# Nanobody mutations against an Enterococcus glucose transporter subunit

The target is subunit IIA of the PTS glucose transporter from Enterococcus, or possibly one domain of it. Its binding site consists largely of loops, with contributions from helices and strands.

Target: MIVLDGIFLYLKEGIKVFFYKKNKINLYNPVDGNVKFIDESTDPVFAQKLLGDGFIVEPQKGSIYSPVNGRVTTIFPTKHAIGLTTSNGDELLLHMGINTVEMKGDGFEIFTKENELVTQDTLLAEIDINKIKERGYSSEIIVVITKNEKDFVVLNNIGILPHSKEIGSLSNGM

Starting nanobody: DVQLQASGGGSVQAGGSLRLSCVASQNVDDFRFLGWYRQVPGSQRERVALIMYVFISYAGSVEGRFTISRDNAKNSIYLQMNNLKPEDSAVYYCRAVRGTEYWGQGTQVTVSS

All structures and binding outcomes here come from computation, not experiment. Numbering is sequential along each chain and follows no antibody scheme. Each nanobody mutant is compared with the parent sequence, meaning the best design so far.

## V54F

Problem: What does V54F, in CDR2, do to predicted binding?

Solution: The calculation favors it, and it becomes the parent sequence. Both side chains touch target F76, but an aromatic ring probably covers it more fully. Nanobody R47 also gains contact with target E149.

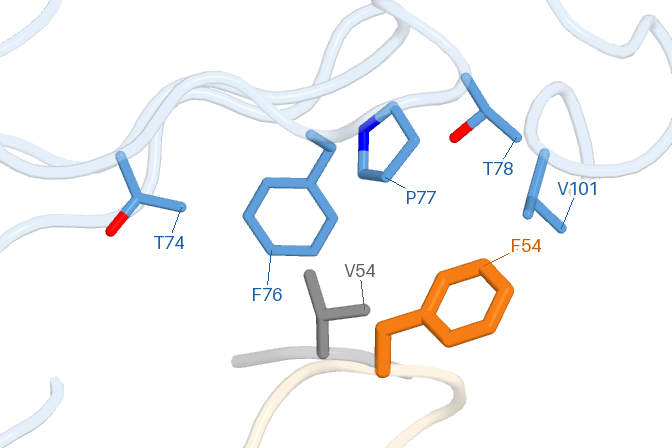
V54F near target F76, P77 and V101, with the old side chain gray, the new one orange and target residues blue. Here and below, any dashes link polar atoms that lie close in one sampled model; the discussion ignores those that don't recur across predictions.

## V28I

Problem: How does V28I, in CDR1, fare?

Solution: Predicted binding is essentially unchanged, so V28 stays. Neither side chain touches the target consistently, leaving the extra carbon little to contribute.

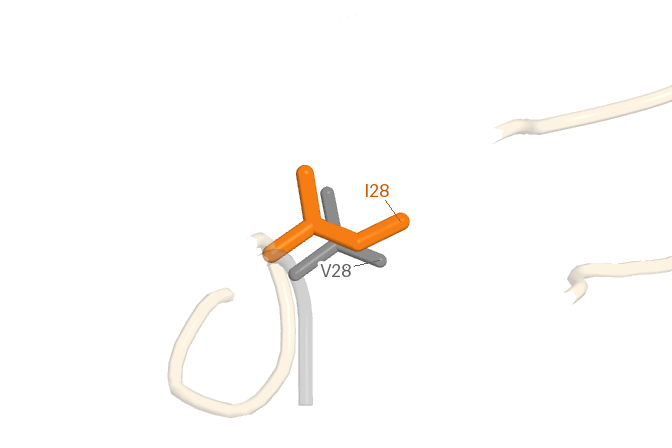
V28I, with no target residue close enough to show.

## R95L

Problem: What follows from R95L, in CDR3?

Solution: The calculation is indifferent, and R95 remains. Arginine only grazes target L50, and leucine has no lasting contact. Changes elsewhere may cancel: for example, the hydrogen bond to the target L50 backbone passes from nanobody R47 to Y37.

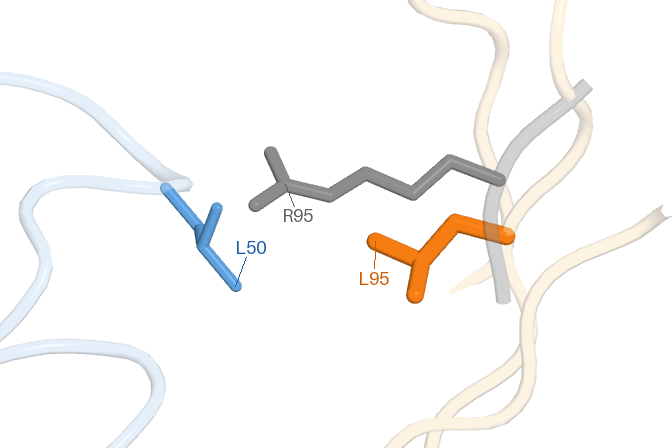
R95L beside target L50.

## F55V

Problem: How does the calculation judge F55V, in CDR2?

Solution: The mutant is strongly disfavored and is dropped. Phenylalanine rests against target L51, F76, L93 and T146, whereas the mutant cannot be placed reliably. Valine, short and branched next to the backbone, may fit this largely hydrophobic patch poorly.

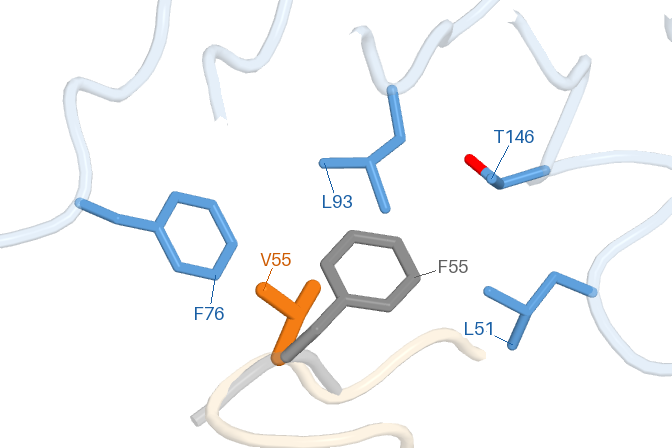
F55V, laid onto the parent's pose, near target L51, F76, L93 and T146.

## F33L

Problem: What is the effect of F33L, in CDR1?

Solution: It is predicted to diminish binding sharply, so F33 stays. The ring lies against target L50 and L51, and with leucine no dependable complex emerges. Hydrophobicity alone seems insufficient; the ring's breadth may matter.

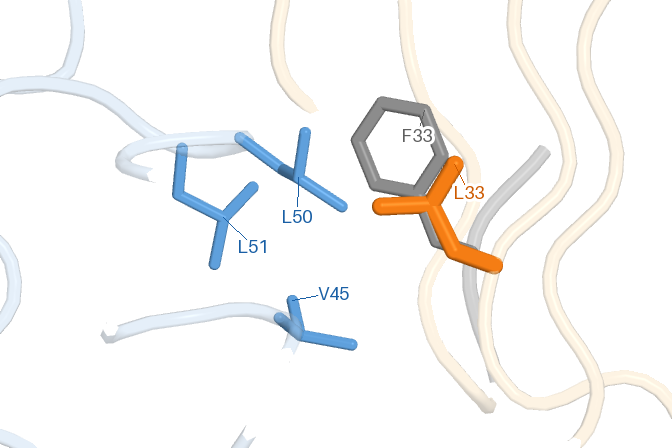
F33L near target V45, L50 and L51.

## R32N

Problem: How does R32N, in CDR1, compare with the parent sequence?

Solution: The calculation heavily disfavors it, and R32 is retained. Arginine forms a salt bridge with target D43, while the mutant's placement is uncertain. Short, neutral asparagine presumably cannot replace that charge pairing.

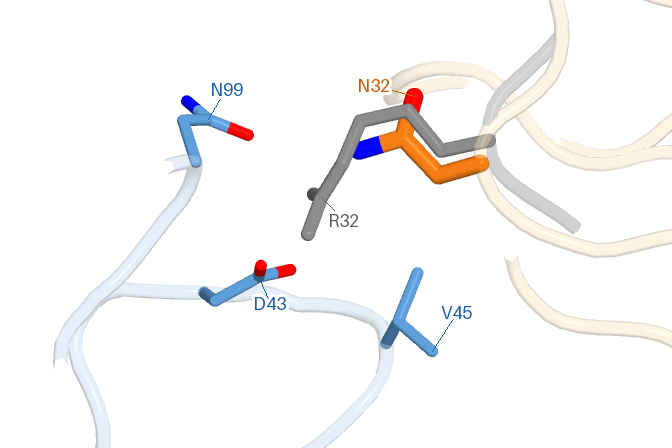
R32N near target D43, V45 and N99.

## Y53I

Problem: What happens with Y53I, in CDR2?

Solution: Predicted binding is greatly diminished, and the mutation is discarded. Tyrosine hydrogen-bonds to target N99 and touches V101. Isoleucine has no polar side-chain group, which may explain why the mutant finds no convincing pose.

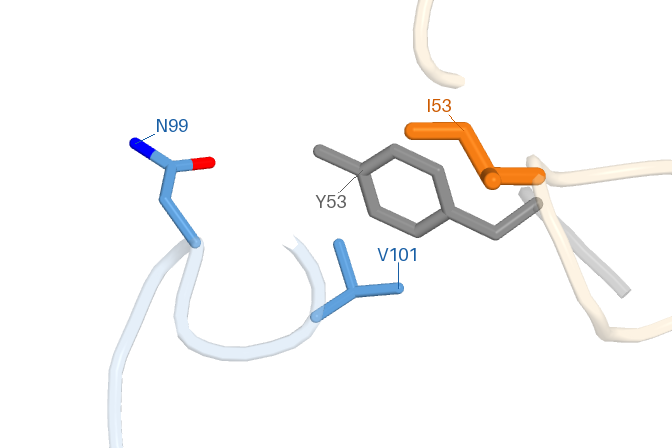
Y53I near target N99 and V101.

## Y53E

Problem: What happens with Y53E at the same position?

Solution: This mutation is predicted to boost binding and is carried forward. Glutamate gives up the bond to target N99 but keeps contact with V101, and it packs against and hydrogen-bonds to target H80 and H95. Its carboxylate appears well suited to these histidines, which can donate hydrogen bonds.

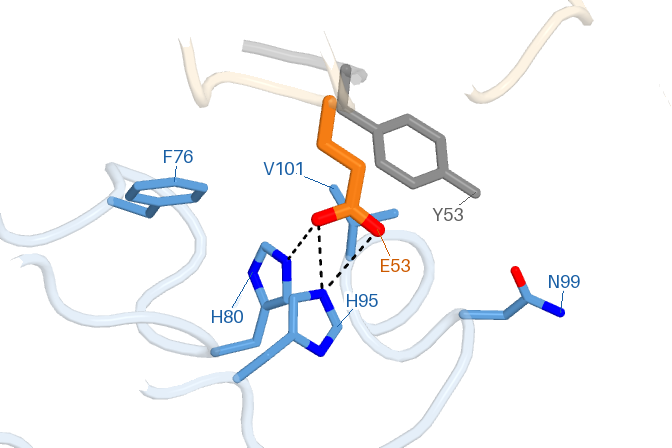
Y53E near target H80, H95, N99 and V101.

## F54W

Problem: How does F54W, in CDR2, fare?

Solution: The calculation rates the two about equally, so F54 stays. In the current parent sequence, phenylalanine touches target F76, P77 and V101. Tryptophan keeps F76 and P77 but exchanges V101 for a hydrogen bond to target T78, apparently an even trade.

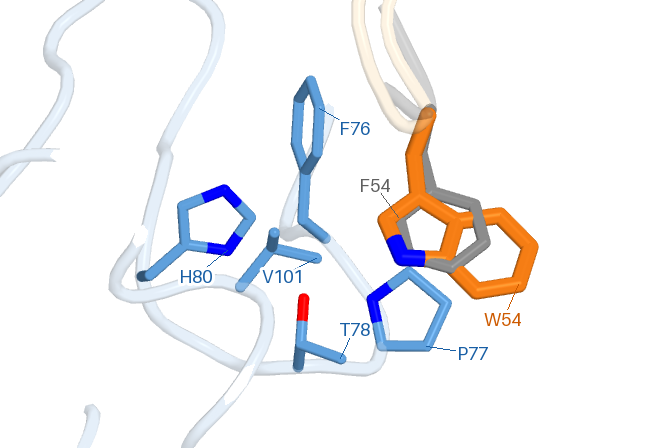
F54W near target F76, P77, T78 and V101.

## F55L

Problem: What does F55L, in CDR2, do?

Solution: It is favored by the calculation and joins the parent sequence. Leucine keeps target L51 and T146 but loses F76 and L93, while nanobody F54 loses target V101. These losses do not explain the gain. Leucine may simply fit more easily than the ring while reaching farther than valine.

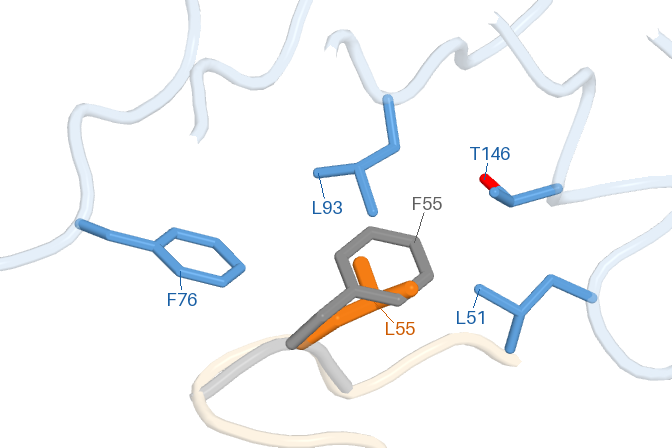
F55L near target L51, F76, L93 and T146.

## R32K

Problem: What is predicted for R32K, in CDR1?

Solution: Computed binding holds level, and R32 remains. Lysine preserves the salt bridge to target D43 and the contact with V45, adding packing against D43 and a hydrogen bond to N99. Nanobody F33 also reaches target V45. Together with R32N, this suggests that a long, positive side chain is what counts.

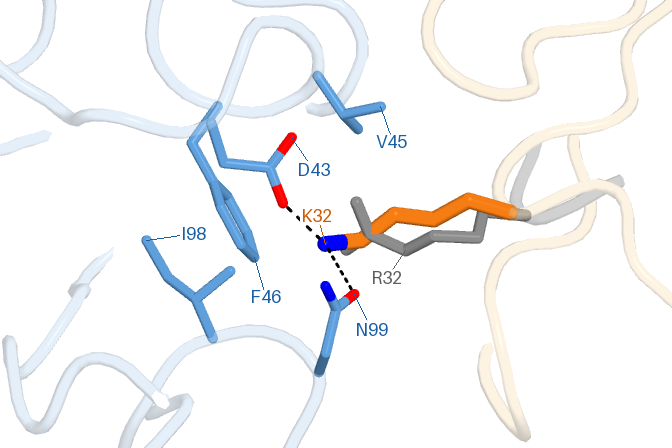
R32K near target D43, V45 and N99.

## M52F

Problem: How does the calculation treat M52F, in CDR2?

Solution: A boost in binding is predicted, and the mutant becomes the parent sequence. Methionine touches target F46 and L51; phenylalanine adds V45, although nanobody L55 loses target L51. The broad, rigid ring probably fills this hydrophobic patch better.

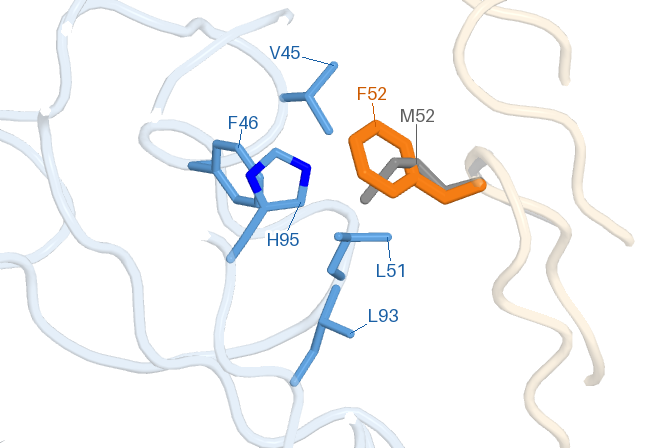
M52F near target V45, F46 and L51.

## L55I

Problem: What results from L55I, in CDR2?

Solution: The calculation disfavors it, so L55 stays. Leucine now touches target F76 and T146, whereas isoleucine touches F76 and L93. Nanobody F54 also shifts from target P77 to V101. Isoleucine, like valine, branches at the beta carbon, a shape that seems awkward here.

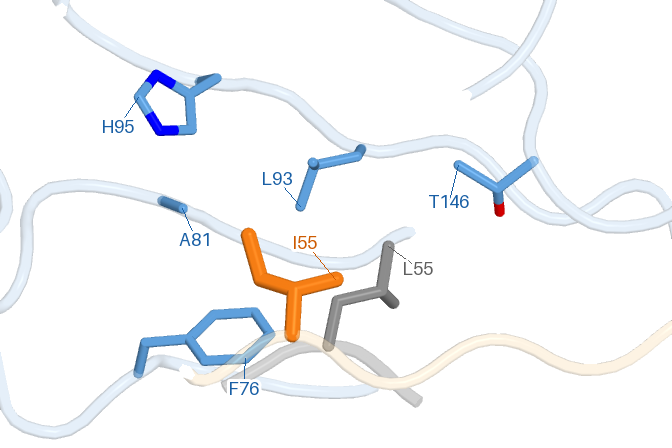
L55I near target F76, L93 and T146.

## F52A

Problem: Where does F52A, in CDR2, leave predicted binding?

Solution: It is severely diminished, and F52 is kept. Alanine retains target L51 but loses V45 and F46, and nanobody R47 loses its hydrogen bond to the target L51 backbone. Nanobody E53 gains packing on target H80, and L55 on target L51, but these apparently cannot replace the ring.

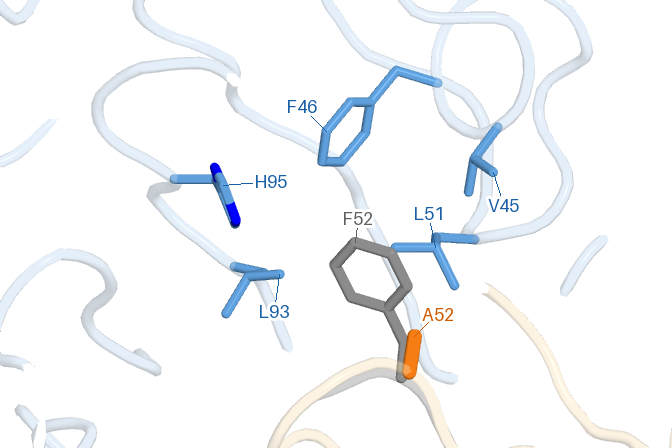
F52A near target V45, F46 and L51.

## L50I

Problem: How does nanobody L50I, in CDR2, compare?

Solution: The calculation shows no real preference, so leucine stays. Both isomers rest against target L51, suggesting that this contact tolerates either shape.

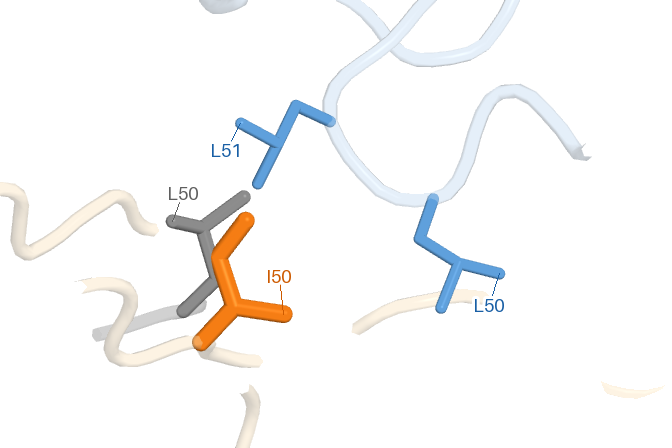
Nanobody L50I beside target L50 and L51.

## The resulting design

The best design carries M52F, Y53E, V54F and F55L, all in CDR2. The calculation favors it by a wide margin over the starting nanobody and models its interface with confidence.

Final nanobody: DVQLQASGGGSVQAGGSLRLSCVASQNVDDFRFLGWYRQVPGSQRERVALIFEFLISYAGSVEGRFTISRDNAKNSIYLQMNNLKPEDSAVYYCRAVRGTEYWGQGTQVTVSS

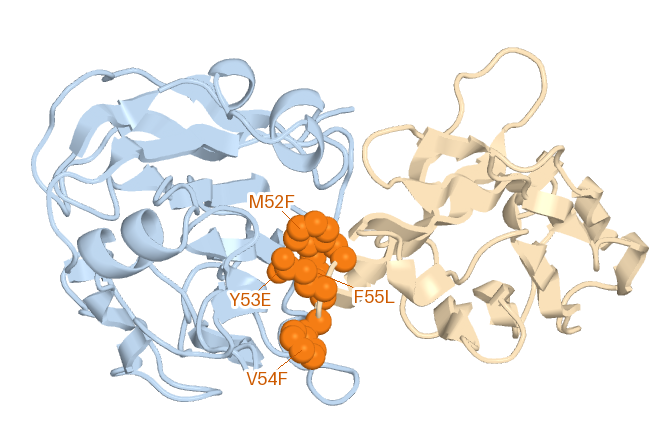
The final complex, with the target pale blue, the nanobody pale orange and the changed side chains as orange spheres.

## What this target wants

The predictions favor aromatic rings over the target's hydrophobic surface: nanobody F33 on L50 and L51, F52 on V45, F46 and L51, and phenylalanine or tryptophan at position 54 on F76 and P77. At nanobody position 55, beside target F76 and T146, they prefer leucine.

Among polar contacts, they favor glutamate at nanobody position 53, facing target H80 and H95, and arginine or lysine at 32, facing target D43. Nanobody R47 and S57 also hydrogen-bond to the target backbone, and E63 pairs with target K147 despite lying near the like-charged E91; these nanobody positions remain untested.

The substitutions tried at nanobody positions 28, 50 and 95 make little predicted difference. The calculation argues against asparagine at 32, smaller side chains such as leucine at 33 or alanine at 52, isoleucine at 53, and beta-branched residues at 55.